The target, a cyclic nucleotide-binding domain-containing protein from Bacteroidota (possibly a single domain of it), had this sequence: MKNTIEKINSFGLDESLVPLLSSLLIKAEYPKGHVLIREGRNERSLYFLETGIARAFSNKEEKEVTFWFGKEGDVLLSLKSYFANEPGYESIELLEKAVVYQLSHQLLARLYDTNVQLANWGRKFAEYELILAEERHISRHFKTASERYDDFMIRFPGLINRVKLSHVASYLGISQVSLSRIRGERR

The starting design was a 66-residue minibinder: MSERFRSAVREATEAILDSNGNDLEPIARIAEIQKDLSPDEKRKFQEIAVEVMDEVAEERRRRRRR

Predicted structure:
């Protein structure tokens, strides 16, 4: 649970409350290819990715579009489901055998009403997710595929060797042929 | 097992709310109960916890005066 606890602590939680929050976590193990969250479902849990990797994708006009990758220490959730209690647009697939820790929004939201330190932790988490979502939006609109490839290689060291190149090409918004060209230019 | 979980959660919820979140001992007891539960038992415990917390909140709302 090292990566999960490190992520929880990154939002500033009093040491006296860490045992409580940790006790709410539900461990699960899944094989490669398991779809943890499905597009169109209302999934109100978040998942801490302890081991393995994940991607988020949606089906758009009969095409599958990958728009996010997660690595160890990252949080997996359906944004609309978790924060707004509505059907989400994300599917999240585990790309390796994975260990996750599930945390229910329903229980956590009620605990927020009883303890301000937990509520502040929840707020800092939501602010962090907002900033990440905005950064992805800006990158897609204002960066070239080559710049986004360079960012991907910096943010996700070694991940290119753990995922399908077709998913990386989809994430960058280019063909697999164009991805091969970009990679060749940097060798 | 269900009645024991409901009683423990109700007691903890009432104590936390009465202390305005200042008494953390009831939280520690709830954490201890979950420590030895399997994932499926934890899911059931937490479903019960949500139900009980909602019941307590509703009861307290009905007791308040305008």
């Amino acid at each position: 649970m090292k990566n999960t606890i490190e992520k929880i602590n990154s939002f500033g939680l009093d040491e006296s409350l860490v045992p409580l929050l940790s006790s709410l976590l539900i461990k699960a193990e899944y094989p490669k290819g398991h779809v943890l969250i499905r597009e169109g479902r209302n999934e109100r849990s978040l998942y801490f990715l302890e081991t393995g990797i994940a991607r988020a994708f949606s089906n758009k006009e009969e095409k599958e579009v990958t728009f996010w990758f997660g690595k160890e220490g990252d949080v997996l959730l359906s944004l609309k489901s978790y924060f707004a209690n509505e059907p989400g647009y994300e599917s999240i697939e585990l790309l390796e055998k994975a260990v996750v820790y599930q945390l229910s929004h329903q229980l956590l939201a009620r605990l927020y009403d009883t303890n301000v330190q937990l509520a502040n932790w929840g707020r800092k988490f939501a602010e962090y997710e907002l900033i990440l979502a905005e950064e992805r939006h800006i990158s897609r609109h204002f960066k070239t595929a080559s710049e986004r490839y360079d960012d991907f290689m910096i943010r996700f060291p070694g991940l290119i060797n753990r995922v399908k190149l077709s998913h990386v090409a989809s994430y960058l918004g280019i063909s697999q042929v164009s991805l091969s060209r970009i990679r060749g230019e940097r060798r | 097992m269900s009645e024991r979980f409901r009683s423990a959660v109700r007691e903890a919820t009432e104590a936390i709310l009465d202390s305005n979140g200042n008494d953390l001992e009831p939280i520690a007891r709830i954490a201890e109960i979950q420590k030895d539960l399997s994932p499926d038992e934890k899911r059931k415990f937490q479903e019960i916890a949500v139900e009980v917390m909602d019941e307590v909140a509703e009861e307290r709302r009905r007791r308040r005066r305008r």

The site was a largely helical surface formed by two stretches of the target, Ser16 to Lys27 and Gln102 to Leu118. It offered the hydrophobic side chains of Leu20, Leu24, Ile26, Leu107 and Leu111 among polar residues such as Ser23, Arg110, Thr114 and Asn115.

At the start, the binder's first helix met target Thr114, its second met target Leu20 and Ser23, and its third spanned both stretches. The structures and binding outcomes described here were all computed, not measured.

## Variant 1: A31T

A31T, in the binder's second helix, scored about level with the starting design. Ala31 had only grazed target Pro19, Leu20 and Ser23. Threonine, larger by a methyl and a hydroxyl group, rested more fully against Pro19 and Ser23. The closer fit brought no predicted benefit, so the starting design remained the current lead.

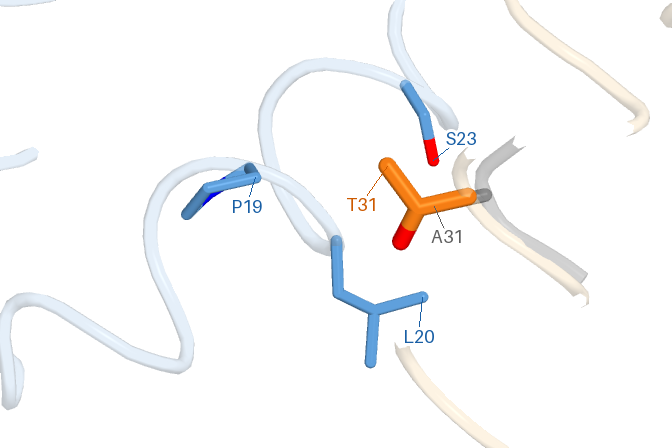
A31T beside target Pro19, Leu20 and Ser23, with the old side chain in gray, the new one in orange and target residues in blue. In every panel, a dashed line is a polar contact in that particular model; the description keeps to bonds found in a majority of the models.

## Variant 2: I27M

With I27M, also in the second helix, the binder scored above the starting design and became the current lead. Ile27 had leaned on target Leu20, whereas methionine kept that contact and extended to target Asn115. Elsewhere, binder Ile30 settled against target Leu20, and binder Leu17 eased away from target Thr114. Methionine is longer and more flexible than isoleucine, and it probably helped by reaching across to both stretches of the site.

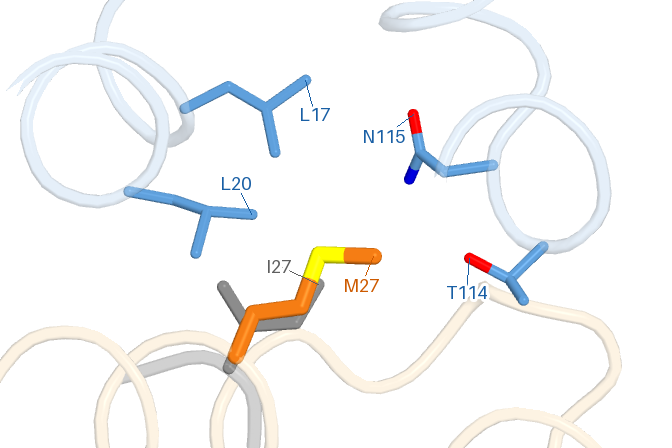
I27M with target Leu17, Leu20, Thr114 and Asn115.

## Variant 3: M27F

A further replacement at that position, M27F, was superior by the score to the methionine design. Phenylalanine preserved the contacts with target Leu20 and Asn115 and added target Leu111. A broad, rigid ring can cover leucine side chains while giving up less freedom of movement than methionine, which may explain the gain. Phe27 was carried forward in the current lead.

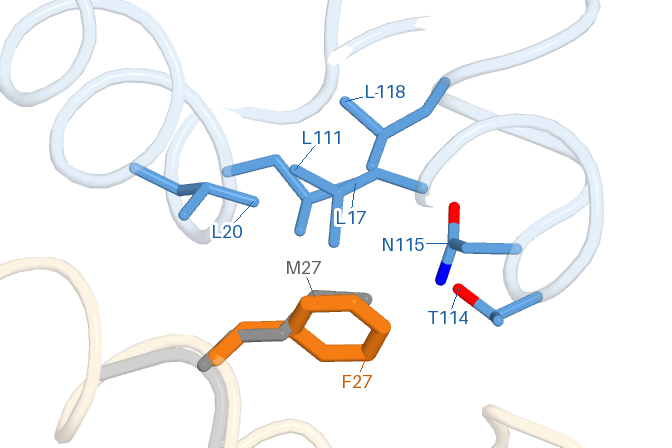
M27F among target Leu17, Leu20, Leu111, Thr114, Asn115 and Leu118.

## Variant 4: I16Y

I16Y, in the first helix, scored far below the current lead. Ile16 had rested against target Thr114. Tyrosine touched target Leu111 and Asn115 as well, and hydrogen-bonded to the Leu111 backbone. Although new contacts also formed elsewhere, binder Phe27 lost target Asn115, binder Ile30 lost target Leu20, and binder Gln34 lost its hydrogen bond to target Ser23. The bulky tyrosine may have competed for the surface that Phe27 already occupied.

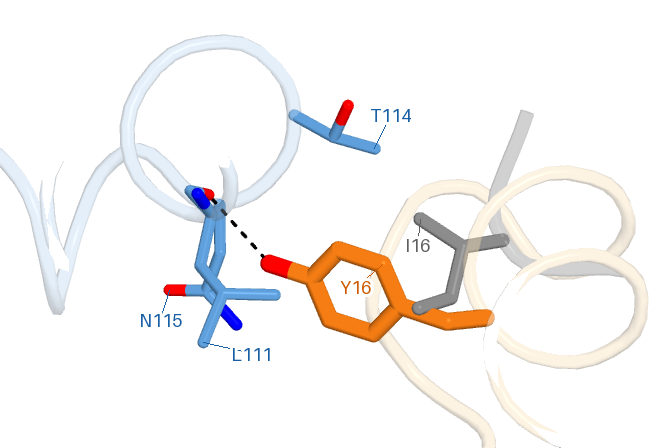
I16Y with target Leu111, Thr114 and Asn115.

## Variant 5: Q34L

By the model, Q34L in the second helix left the binder about as likely to bind as before, and it was not kept. Gln34 had both touched and hydrogen-bonded to target Ser23. Leucine could not make that bond, but it lay against target Ser23 and Leu24. Binder Phe27 also reached target Leu118, while some third-helix contacts slipped away. Either the hydrogen bond was worth little or the new hydrophobic contacts made up for it.

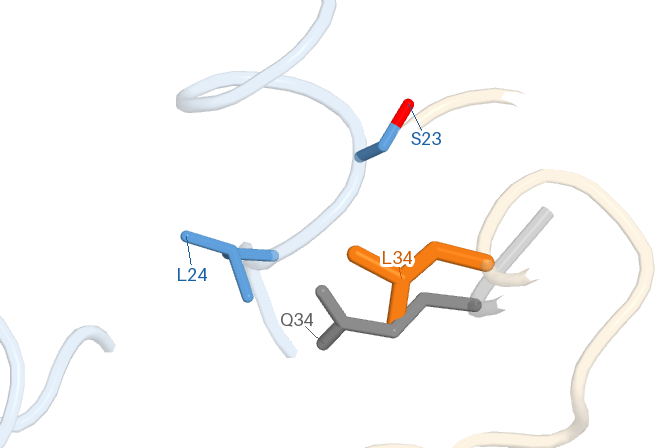
Q34L next to target Ser23 and Leu24.

## Variant 6: M53F

The third-helix replacement M53F made no appreciable difference to the score. Met53 had lain against target Arg110 and Leu111; phenylalanine stayed with Arg110 but exchanged Leu111 for target Thr114. This looked like an even trade, unlike the same replacement at binder position 27, where the ring added a partner without giving one up. The current lead kept Met53.

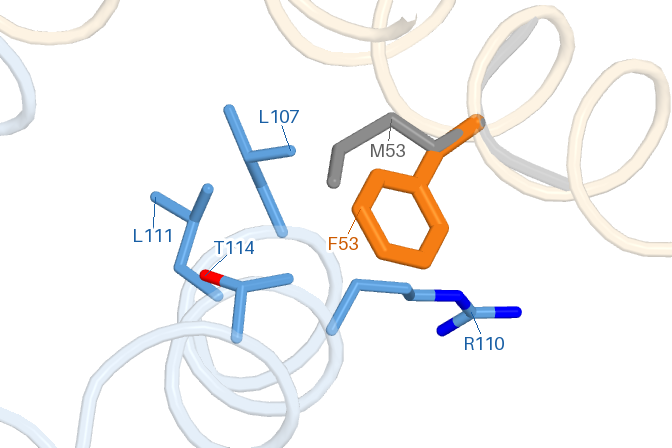
M53F with target Leu107, Arg110, Leu111 and Thr114.

## Variant 7: Q34T

Q34T was inferior by the score to the current lead. Where glutamine had engaged target Ser23, threonine found no lasting contact, and the binder shifted on the site. Binder Ile16 left target Thr114, and binder Gly21 and Phe27 both parted from target Asn115. Since leucine had been tolerated here, the missing hydrogen bond was an unlikely explanation on its own. Threonine branches close to the backbone and suits helices less well, which may have unsettled the second helix.

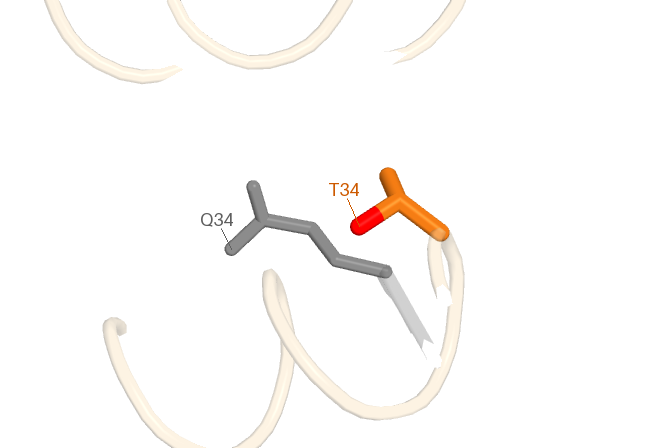
Q34T, with the old binder laid onto the new pose and no target residue near enough to draw.

## Variant 8: G21T

In the loop between the first two helices, G21T made the binder less likely to bind, by the model. The backbone of Gly21 had hydrogen-bonded to target Asn115, but Thr21 held no stable contact with the target. The binder moved, and its Ile16, Phe27 and Ile30 lost their contacts with target Thr114, Asn115 and Leu20, respectively. Glycine can adopt backbone angles that are difficult for threonine, so the loop plausibly needed that freedom to approach the target.

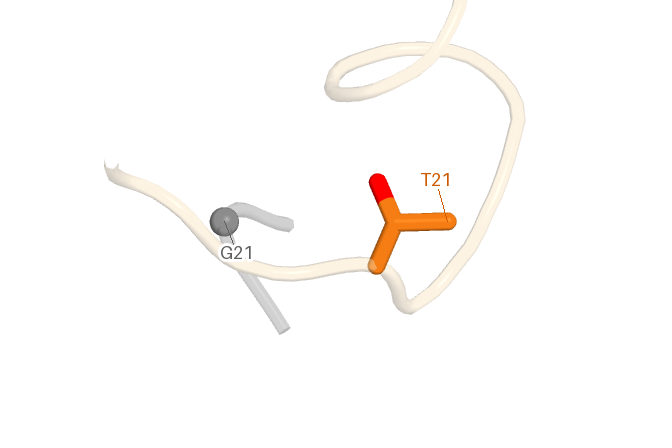
G21T, with the earlier binder superimposed on the new pose and no target residue within drawing range.

## Variant 9: F27Q

The F27Q variant scored far below the current lead. The ring had contacted target Leu20, Leu111 and Asn115. Glutamine kept only Leu20 from that group, turning instead to target Pro19 and hydrogen-bonding to the backbone of target Ser16. Binder Ile16, Gly21 and Ile30 lost their contacts too. The new hydrogen bond was apparently a poor substitute for a hydrophobic bridge across the site, in keeping with the progression from isoleucine through methionine to phenylalanine.

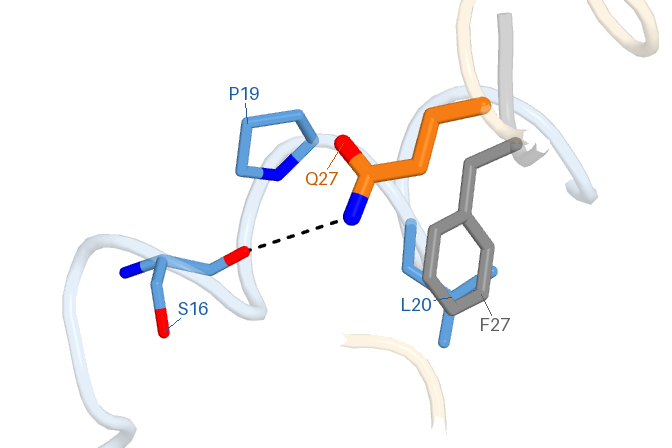
F27Q with target Ser16, Pro19 and Leu20, the old binder overlaid on the new pose.

## Variant 10: K42M

K42M, in the third helix, left the binder far less likely to bind, according to the model. Lys42 had hydrogen-bonded to the backbone of target Ser23 and Leu25 while lying along target Ile26. Methionine has a similar shape but no charged amino group to offer backbone carbonyl oxygens, and it merely brushed Ile26. Binder Phe27 and Ile30 also lost contacts, suggesting that the lysine anchored the placement of the whole binder.

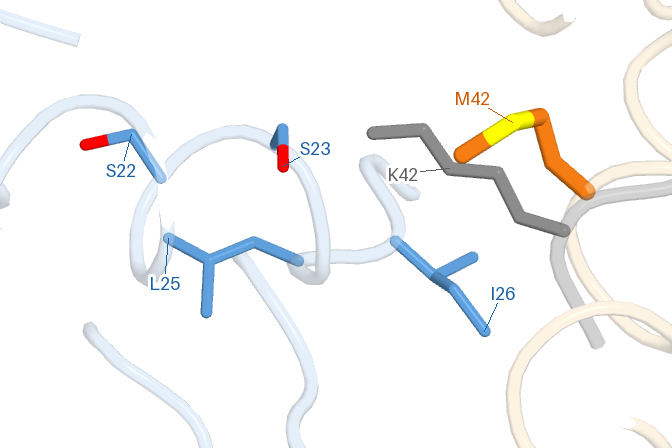
K42M beside target Ser22, Ser23, Leu25 and Ile26.

## Variant 11: Q34P

By the score, Q34P was far inferior to the current lead. Proline gave up the hold that glutamine had on target Ser23 and made no consistent contact of its own. The losses extended to binder Lys42, which no longer bonded to the target Ser23 backbone, and to binder Phe27 and Ile30. Proline lacks the backbone hydrogen that a helix relies on, so distortion of the second helix was a likely cause.

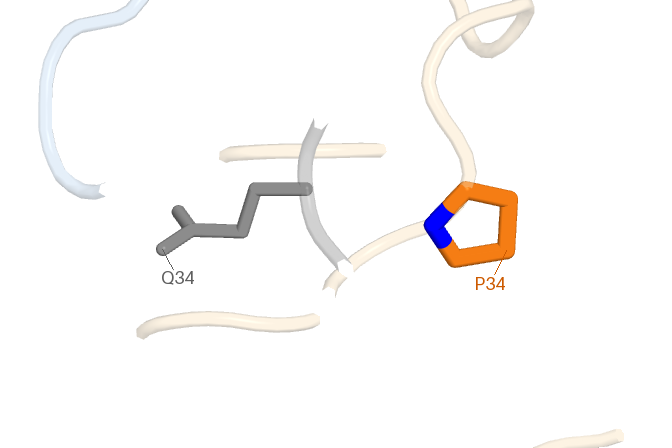
Q34P, with the old binder placed on the new pose and no target residue close enough to show.

## Variant 12: I16L

I16L, an exchange of isomers in the first helix, scored far below the current lead. Both side chains touched target Thr114, so the local contacts did not explain the drop. Farther away, the contacts of binder Phe27 with target Asn115 and binder Ile30 with target Leu20 disappeared, as did the hydrogen bond from binder Gln34 to target Ser23. Tyrosine had brought the same losses, hinting that the particular shape of isoleucine helped position the helices.

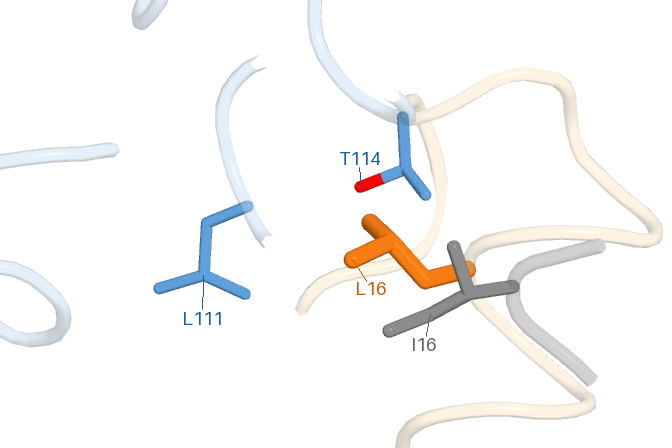
I16L with target Leu111 and Thr114.

## Variant 13: L17Q

At the neighbouring binder position, L17Q scored roughly on a par with the current lead and was not carried forward. The leucine had only skimmed target Thr114, and glutamine made no persistent contact. The binder shifted, separating its Ile16 from target Thr114 and its Gly21 and Phe27 from target Asn115. Binder Leu24 meanwhile settled against target Leu20, Thr114 and Asn115, perhaps compensating. Similar rearrangements had accompanied lower scores with Q34T and G21T, so lost contacts alone were an unreliable guide.

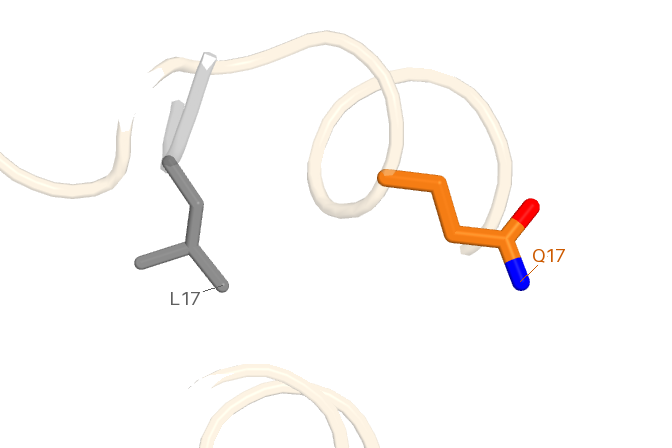
L17Q, with the previous binder aligned to the new pose and no target residue near enough to appear.

## Variant 14: N20L

The loop replacement N20L was neither superior nor inferior by the score. Asparagine and leucine alike made only glancing contact with target Thr114, and the rest of the interface was unchanged. This side chain probably sat too far from the target for added hydrophobicity to count. The current lead retained Asn20.

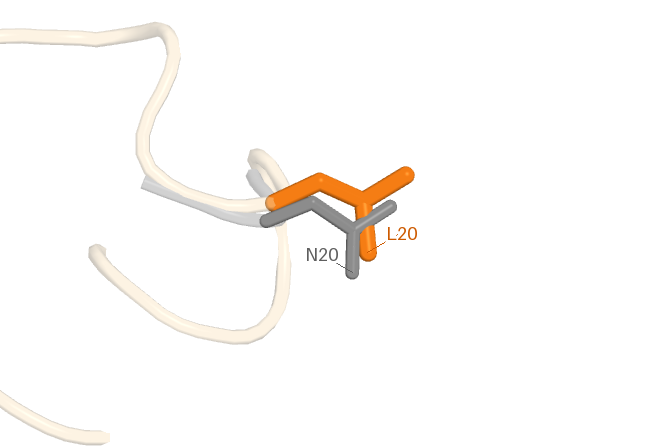
N20L, with no target residue close enough to be drawn.

## Variant 15: Q34A

With Q34A, the binder was about as likely to bind as the current lead, by the model, and the replacement was not adopted. Alanine still touched target Ser23, though without glutamine's hydrogen bond. Among other changes, binder Phe27 lost target Leu111, while binder Gln46 gained a hydrogen bond to the target Ser104 backbone. Glutamine, leucine and alanine all favor helices more than threonine and proline do, so helix compatibility seemed to matter more here than size or polarity.

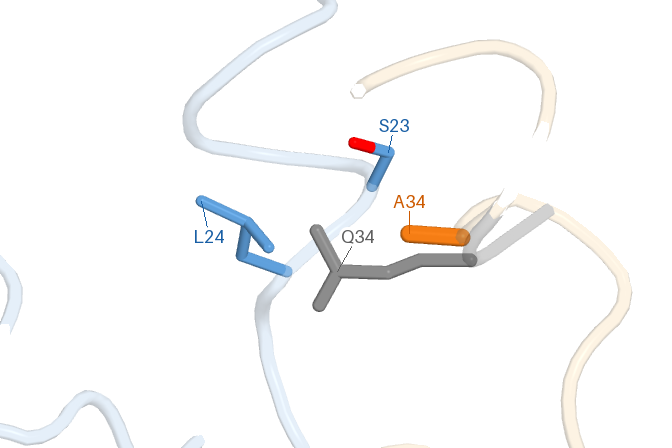
Q34A next to target Ser23 and Leu24.

## The final design and the target's preferences

The best design overall came from Variant 3: MSERFRSAVREATEAILDSNGNDLEPFARIAEIQKDLSPDEKRKFQEIAVEVMDEVAEERRRRRRR

It differed from the start only by I27F, reached through methionine. It scored far above the starting design, and its interface was predicted with confidence.

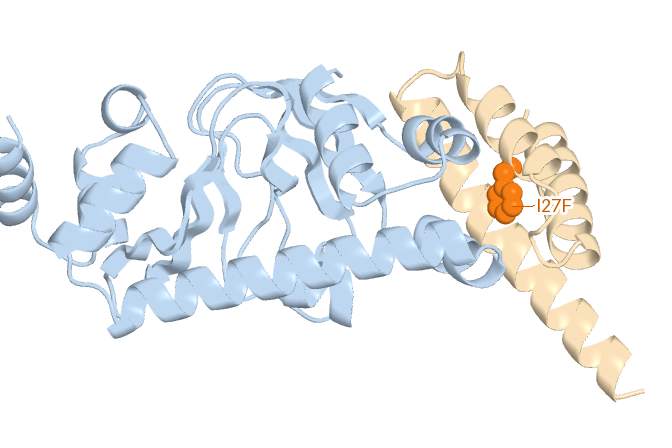
The whole final complex, with the target in pale blue, the binder in pale orange and the changed side chain, Phe27, as orange spheres.

The predictions favored a large hydrophobic side chain at binder position 27, with phenylalanine the best of those tried, spanning target Leu20, Leu111 and Asn115. They also favored keeping binder Ile16 against target Thr114, binder Gly21 in the loop beside target Asn115, and binder Lys42 as a hydrogen-bond donor to the backbone of target Ser23 and Leu25. Binder position 34 appeared chiefly to need a helix-friendly residue, while positions 17, 20, 31 and 53 each tolerated the replacement tried.

Other parts of the interface were never varied, so their importance remained untested. Binder Gln46 bonded to the target Leu24 backbone, binder Arg43 lay along target Ile26, and binder Asp54 formed a salt bridge with target Arg110. Binder Ile30 covered target Leu20, and binder Ala49 and Val50 covered target Leu107.

In the binder, the predictions argued against polar glutamine at 27, tyrosine or even leucine at 16, threonine at 21, threonine or proline at 34, and removal of the amino group at 42. They favored wider hydrophobic coverage of the target's leucines, with the hydrogen bonds to its backbone left intact.